Client: My target is a polymerase nucleotidyl transferase domain-containing protein from a Candidatus Bathyarchaeota archaeon: MRKIEDGSSKPKFPLRKVSHEERVELGRKIASQIINSYKDAVLAICIYGSVAKKLDRPYSDLEIFCVVNDNLELPSKFYVYDGLLVEIDYFQESKFLGEAAKKGRDWHLGADQFRNRIVLFERDNWLGKLEKVVAGNDRMDFTEELQMLR

My starting design is a 65-residue minibinder: SIYEAKKLEGGVLSLQADGITFFFPKKGSSLTNFDKIKKEAEKLNLNTYMDENEDWVYLAVWPKQ

Backbone model:
């Protein structure tokens, strides 16, 4: 390690070692705070990334996605909470489902980071709705595209 | 105990009460970003300190006395 010079007050490294269980517990607390703040606008809150895959290391971040009603537009948040790096990605429902519908079954390939998730909150089986859209069978119409090739 | 952070290309900037810390994953990290940050900090006559832990390489930047 490099020597700290005398007379200087070096800032402390902002992250600390955190267990997988502690990251998940903080995720639950954050989910409660989001629900308290936005109430009925919240449709789903999930942990994704390394924590959801159980591949997280002591200094790993906590990544959360949150789907909200279209009447609410929220920027992503990125911050250090008691030494744990946190990312919250907010998505409006129509945009999230629209992207999933475009990709259909390919959504899982292109959105691998959301495929493995820990569900912290779900309103009215919203994730079941997402799975139907991802499957694409009822809402995808390849007939028009194939007709165009004729 | 809550500090704002900013996503950088391949890394993170964390705002702290006593300064700023830039950190990049040790796996696959590029030191080019640190060179630019150090040069800018030198222009502003700021202190710098670089170190690493098991997962991160980091550069702390803070005001001189």
């Amino acid at each position: 390690m490099r020597k700290i010079e005398d007379g200087s007050s070096k800032p402390k490294f902002p992250l600390r070692k955190v267990s997988h269980e502690e990251r998940v517990e903080l995720g639950r607390k954050i989910a409660s705070q989001i629900i308290n703040s936005y109430k009925d606008a919240v449709l789903a809150i999930c942990i994704y990334g390394s924590v959801a895959k159980k591949l997280d290391r002591p200094y790993s971040d906590l990544e959360i996605f949150c789907v909200v009603n279209d009447n609410l537009e929220l920027p992503s948040k990125f911050y250090v909470y008691d030494g744990l790096l946190v990312e919250i990605d907010y998505f409006q429902e129509s945009k999230f489902l629209g992207e999933a519908a475009k990709k259909g079954r390919d959504w899982h390939l292109g959105a691998d980071q959301f495929r493995n998730r820990i569900v912290l909150f779900e309103r009215d089986n919203w994730l079941g709705k997402l799975e139907k859209v991802v499957a694409g069978n009822d809402r995808m119409d390849f007939t028009e595209e194939l007709q165009m090739l004729r | 105990s809550i500090y704002e952070a900013k996503k950088l290309e391949g890394g993170v900037l964390s705002l702290q009460a006593d300064g700023i810390t830039f950190f990049f994953p040790k796996k696959g990290s590029s030191l080019t970003n640190f060179d630019k940050i150090k040069k800018e900090a030198e222009k502003l006559n700021l202190n710098t300190y670089m170190d690493e832990n098991e997962d991160w390489v980091y550069l702390a930047v803070w005001p001189k006395q």

How does it sit?

Consultant: Its first strand pairs with the target's strand at Phe78 and Val80, while its other strands cover the target loop from Lys10 to Leu15. The binder's Glu54 and Asp55 form salt bridges with target Lys17 and Arg57. All structures and binding outcomes here are computed and would take experiments to confirm. Each trial alters the best binder so far, the incumbent.

Client: What happens with D51T and Y58R?

Consultant: The pair is predicted to bind more weakly, so the starting design stays. In strand 5, Arg58 keeps tyrosine's contact with target Phe13 and adds hydrogen bonds to the backbone of target Pro11 and Lys12, while Thr51 only grazes that Phe13. Lost contacts elsewhere, including binder Val12 against target Phe78, may outweigh the gains.

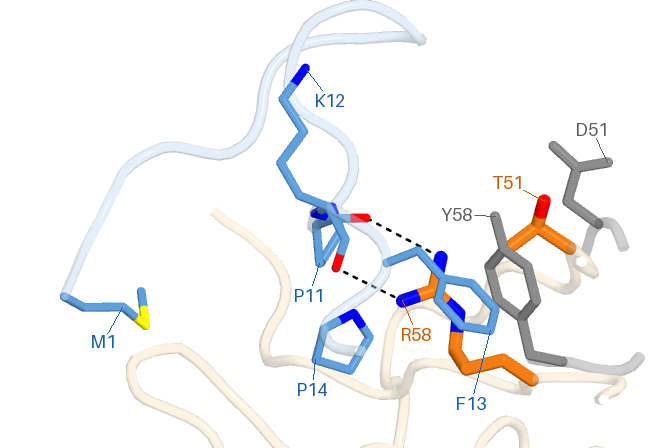
Y58R and D51T near target Pro11, Lys12 and Phe13, with old side chains gray, new ones orange and target residues blue. Only one of the repeated predictions is pictured each time, with dashes for its possible hydrogen bonds; the text follows the consensus of the predictions, so the two can differ.

Client: And T21S with D51Y?

Consultant: These are predicted to destabilize the complex. Tyr51 reaches target Phe13, but Ser21 in strand 3 loses threonine's contact with target Pro14. The missing methyl group may matter, though binder Val12 also leaves target Phe78 and Leu85.

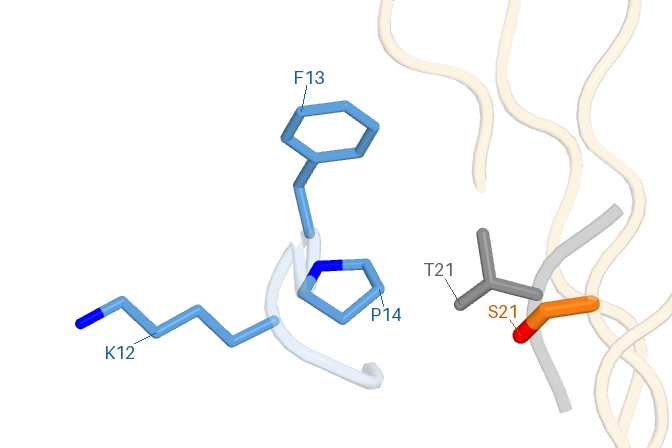
T21S beside target Lys12, Phe13 and Pro14.

Client: What about F23Y and E52Q?

Consultant: Predicted binding is much weaker, and no reliable pose emerges. Binder Phe23 normally rests against target Phe13, Pro14 and Leu15, whereas Glu52 has no lasting contact. A hydroxyl in that nonpolar patch is the likelier culprit, but neither replacement is tested alone.

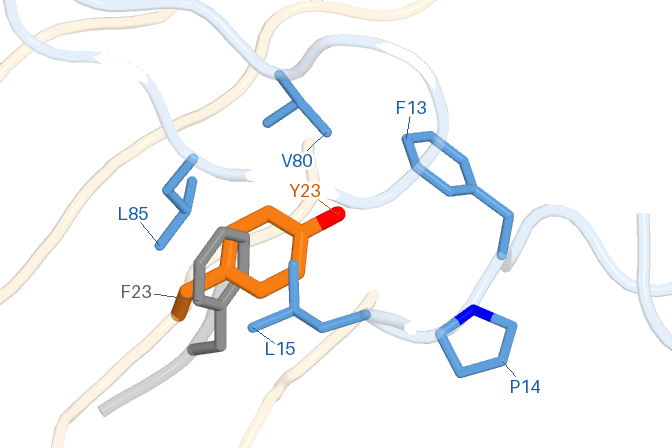
F23Y near target Phe13, Pro14 and Leu15.

Client: How do S14D and T21L fare?

Consultant: They are predicted to destabilize the complex severely, leaving its arrangement uncertain. Both original side chains touch target Pro14. Adding charge and bulk around that ring could be costly.

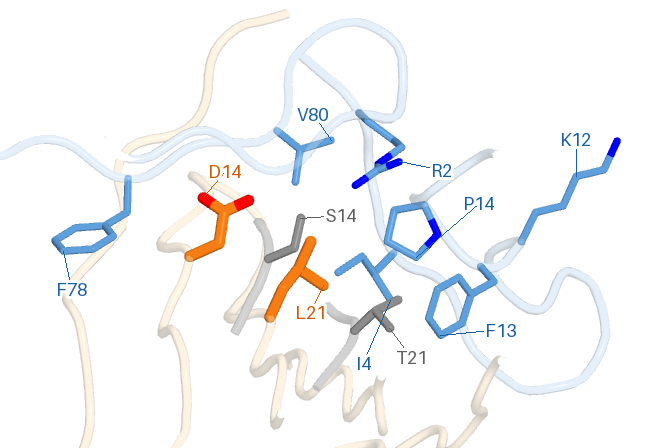
T21L and S14D around target Phe13 and Pro14.

Client: What do N47D and W56Y do?

Consultant: This variant is predicted to bind more tightly and becomes the incumbent. In strand 5, Tyr56 retains tryptophan's contacts with target Phe13 and Tyr59, though its contact with Leu15 slackens. Position 47 makes no consistent contact either way. The smaller ring may fit better, but the gain belongs to the pair.

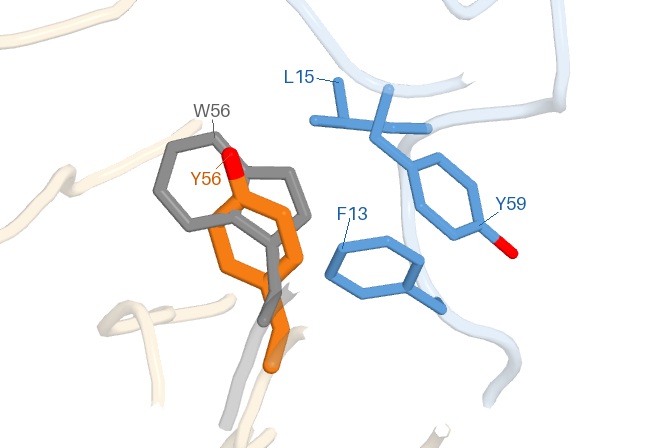
W56Y among target Phe13, Leu15 and Tyr59.

Client: Suppose the next trial makes V12I and Y58E?

Consultant: Expect much weaker binding, with no dependable pose. In the incumbent, Val12 lies against target Phe78 and Leu85, and Tyr58 against target Phe13. Trading an aromatic ring for a carboxylate probably hurts, although the larger isoleucine could contribute.

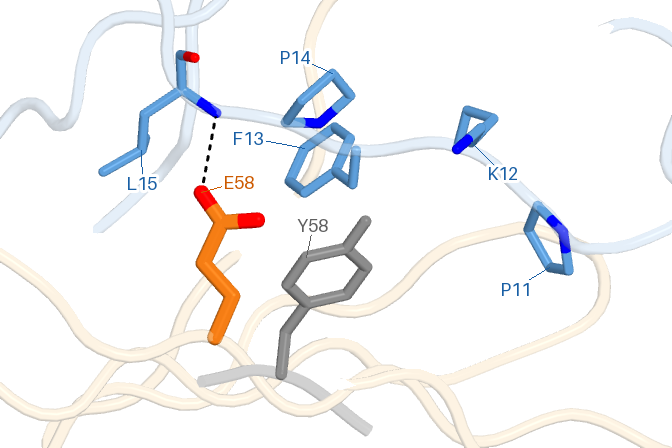
Y58E beside target Pro11, Lys12 and Phe13.

Client: And S1N with Q16W?

Consultant: A large destabilization is predicted, and the binder finds no convincing placement. Ser1 bonds to target Asp82 through its backbone, which asparagine could also do. That casts more suspicion on the bulky tryptophan replacing Gln16 beside target Pro14.

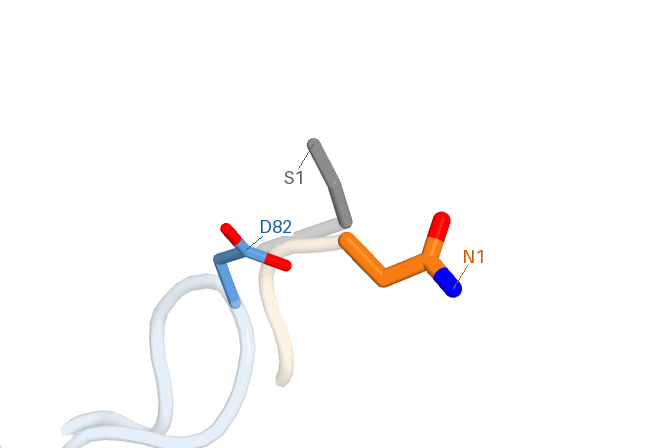
S1N next to target Asp82.

Client: What comes of V12L and F23L?

Consultant: The design is predicted to bind far more weakly. Leu12 still meets target Phe78 and Leu85. Leu23 keeps target Pro14 and Leu15 but loses Phe13, suggesting that an aromatic ring spans this patch better. The salt bridge from binder Glu54 to target Lys17 also disappears.

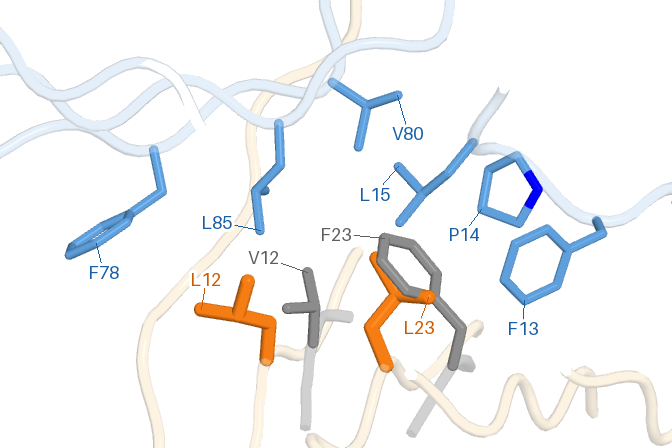
F23L and V12L near target Phe13, Pro14, Leu15, Phe78 and Leu85.

Client: What about Y58F alone?

Consultant: It is predicted to destabilize the complex greatly. Phe58 still touches target Phe13, though binder Tyr56 loses that contact and binder Val12 leaves target Phe78. Only a hydroxyl is removed, so a hydrogen-bond donor may be useful here. Arg58 and, in the preceding trial, Tyr58 both bond to the target backbone, but the incumbent shows no such steady bond.

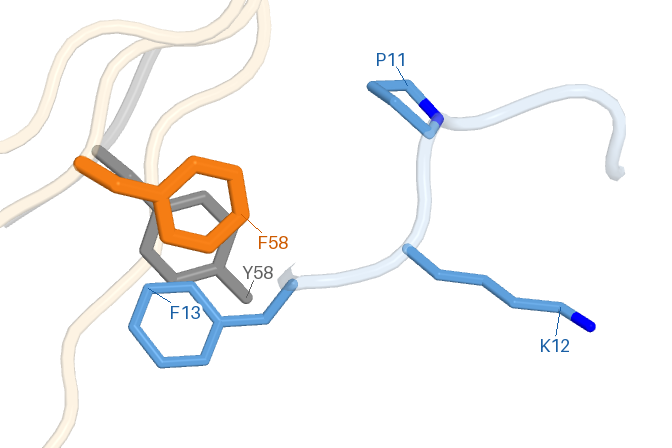
Y58F beside target Pro11, Lys12 and Phe13.

Client: And S14T alone?

Consultant: It is predicted to bind more tightly, so it is carried forward. The incumbent's Ser14, in strand 2, only brushes target Pro14 and Val80, whereas threonine sits against the proline. Its methyl group plausibly fills a small gap, and its branching suits a strand. Binder Tyr3 also gains contact with both target residues.

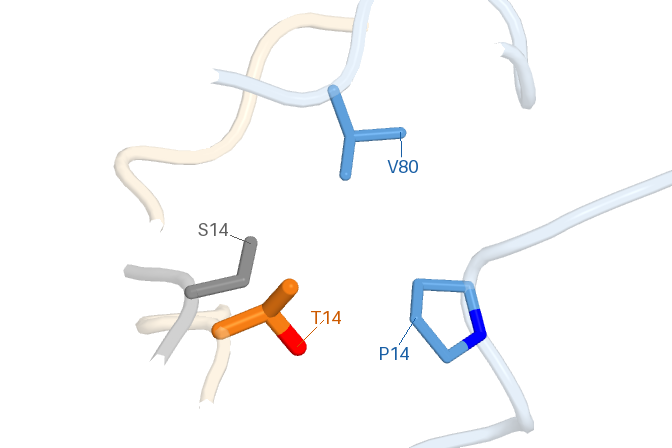
S14T near target Pro14 and Val80.

Client: What follows from N53R and D55L?

Consultant: Much weaker binding is predicted, without a trustworthy pose. Both original loop residues touch target Tyr59, and Asp55 pairs with target Arg57. Removing that negative charge while adding a positive one nearby probably works against the target's arginine.

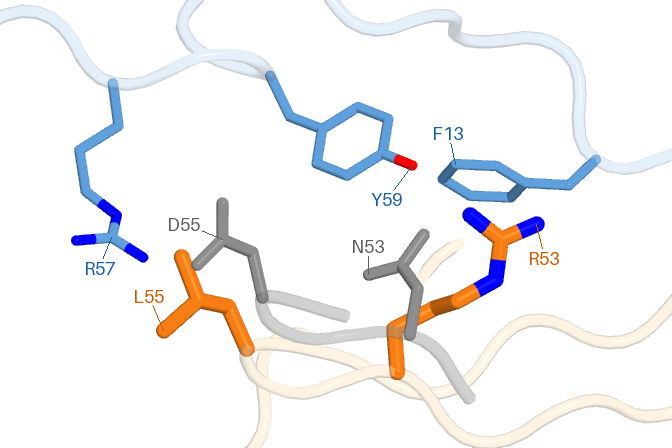
D55L and N53R, laid onto the earlier design's pose, near target Arg57 and Tyr59.

Client: How about Y3L and W62V?

Consultant: Together they are predicted to destabilize the complex. Leu3 preserves the backbone bond to target Val80 but no longer reaches target Pro14. Val62 touches only target Pro11, where tryptophan also covers Ser9 and Lys10. Either loss of surface could be responsible.

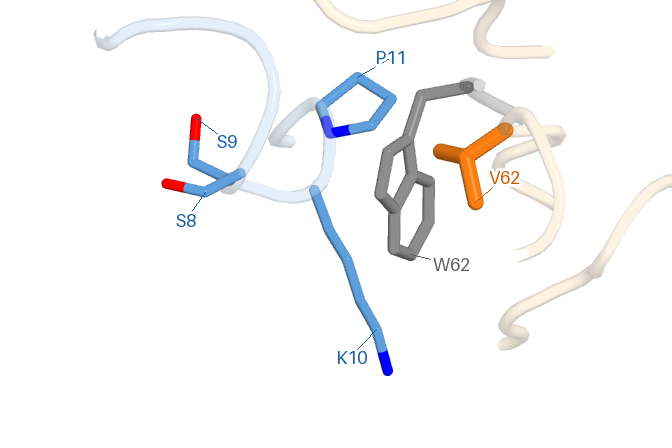
W62V along target Ser9, Lys10 and Pro11.

Client: What does restoring tryptophan with Y56W do?

Consultant: This replacement is predicted to bind much more weakly. Trp56 keeps target Leu15 and Tyr59, bonds to the latter's backbone and reaches Leu85, but gives up Phe13. The pose shifts, and binder Val12 parts from target Phe78. The larger ring seems to suit this incumbent poorly.

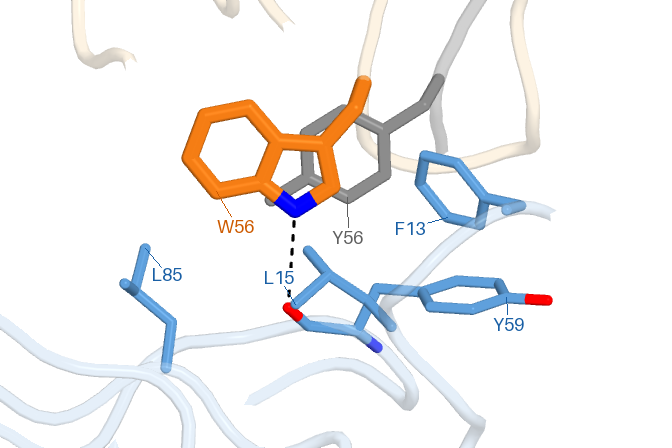
Y56W among target Phe13, Leu15, Tyr59 and Leu85.

Client: And K6V with Y56R?

Consultant: The prediction is a sharply destabilized complex with no settled pose. Lys6 scarcely meets target Phe78, while Tyr56 nestles among target Phe13, Leu15 and Tyr59. Putting a charge into that hydrophobic cluster is the more plausible cause.

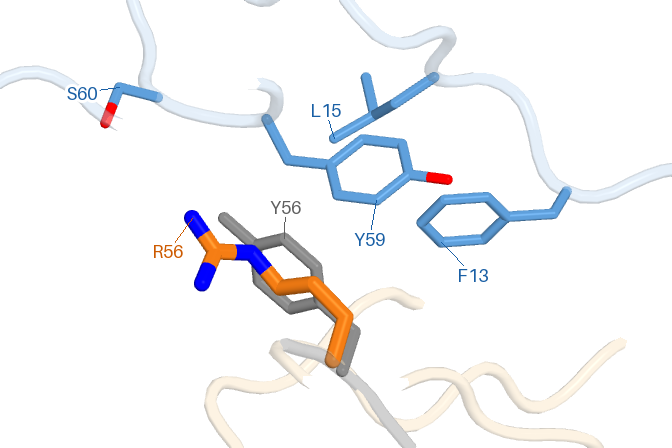
Y56R, laid onto the earlier design's pose, near target Phe13, Leu15 and Tyr59.

Client: What about D55E and Y56F?

Consultant: They are predicted to stabilize the complex, and both enter the incumbent. Glu55 keeps the salt bridge to target Arg57 and the contact with Tyr59, while Phe56 retains target Phe13, Leu15 and Tyr59. Unchanged partners leave the gain unexplained, though a longer acid or a less polar ring might fit more comfortably.

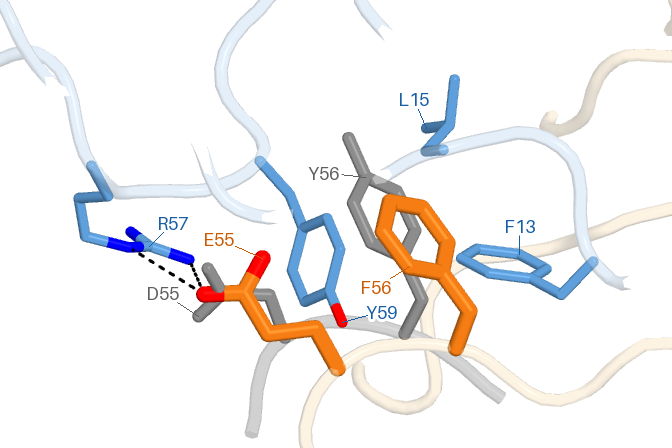
Y56F and D55E near target Phe13, Leu15, Arg57 and Tyr59.

Client: How do A5D and T14M turn out?

Consultant: They are predicted to bind far more weakly, and no credible pose remains. Ala5 pairs with the backbone of target Phe78 and tucks against that residue and Tyr79, an awkward place for a charge. Methionine may also crowd target Pro14, where threonine fits.

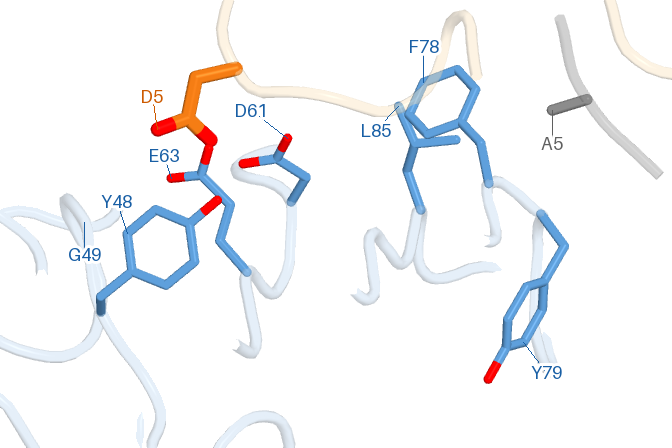
A5D, laid onto the earlier design's pose, near target Phe78 and Tyr79.

Client: And Y3L with E54K?

Consultant: Weaker binding is predicted. Leu3 again keeps target Val80 and loses Pro14. Lys54 gives up glutamate's salt bridge with target Lys17 and its contact with Tyr59, as might be expected when like charges meet. The two effects cannot be separated here.

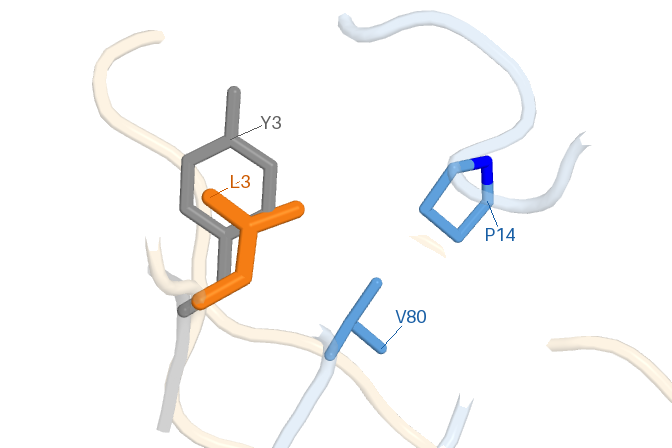
Y3L beside target Pro14 and Val80.

Client: What does F56P do?

Consultant: It is predicted to destabilize the complex. Pro56 still touches target Phe13 and Tyr59 but loses Leu15. The pose moves, separating binder Thr14 from target Pro14. Proline's short reach and constrained backbone may both contribute.

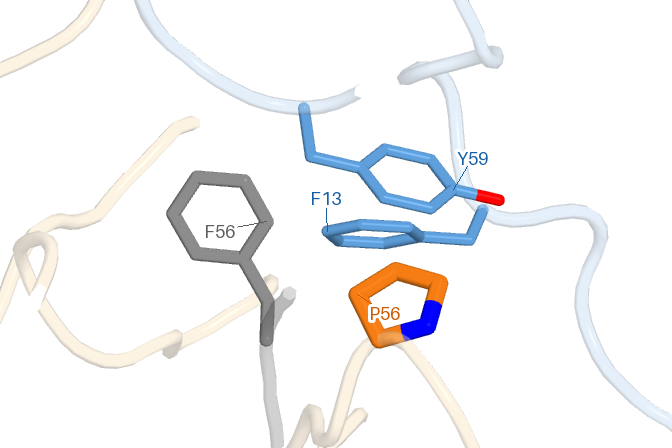
F56P near target Phe13 and Tyr59, with the old binder laid onto the new pose.

Client: Which design comes out best overall?

Consultant: The one carrying S14T, N47D, D55E and W56F relative to the start. It has a confidently modelled interface and is predicted to bind much more tightly than the starting design: SIYEAKKLEGGVLTLQADGITFFFPKKGSSLTNFDKIKKEAEKLNLDTYMDENEEFVYLAVWPKQ

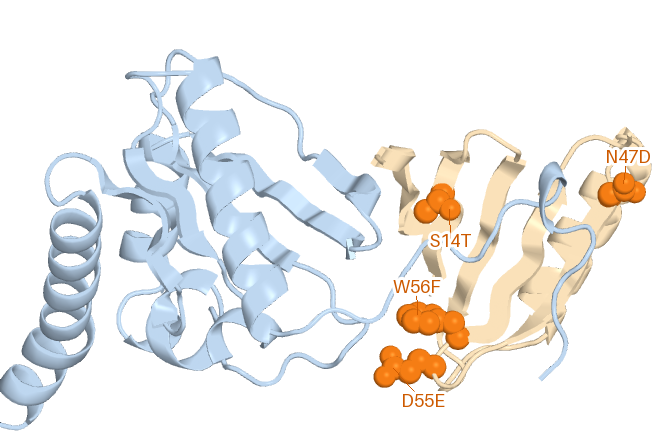
The whole final complex, with the target pale blue, the binder pale orange and side chains that differ from the start as orange spheres.

Client: So what does this target want from a binder?

Consultant: The predictions favor a first strand paired with target Phe78 and Val80, with a small Ala5, and close nonpolar packing around target Phe13, Pro14 and Leu15. On the binder, that means Phe23, threonine at 14, tyrosine with its hydroxyl at 58, and a single aromatic ring at 56, with phenylalanine in the best design. Evidence from paired replacements also supports Tyr3, Val12, Thr21 and Trp62, plus acids at 54 and 55 facing target Lys17 and Arg57.

The predictions disfavor tryptophan or proline at 56 and phenylalanine at 58. Less certainly, they argue against charges in the hydrophobic patches, bulky additions around target Pro14 and positive residues in the binder's acidic loop.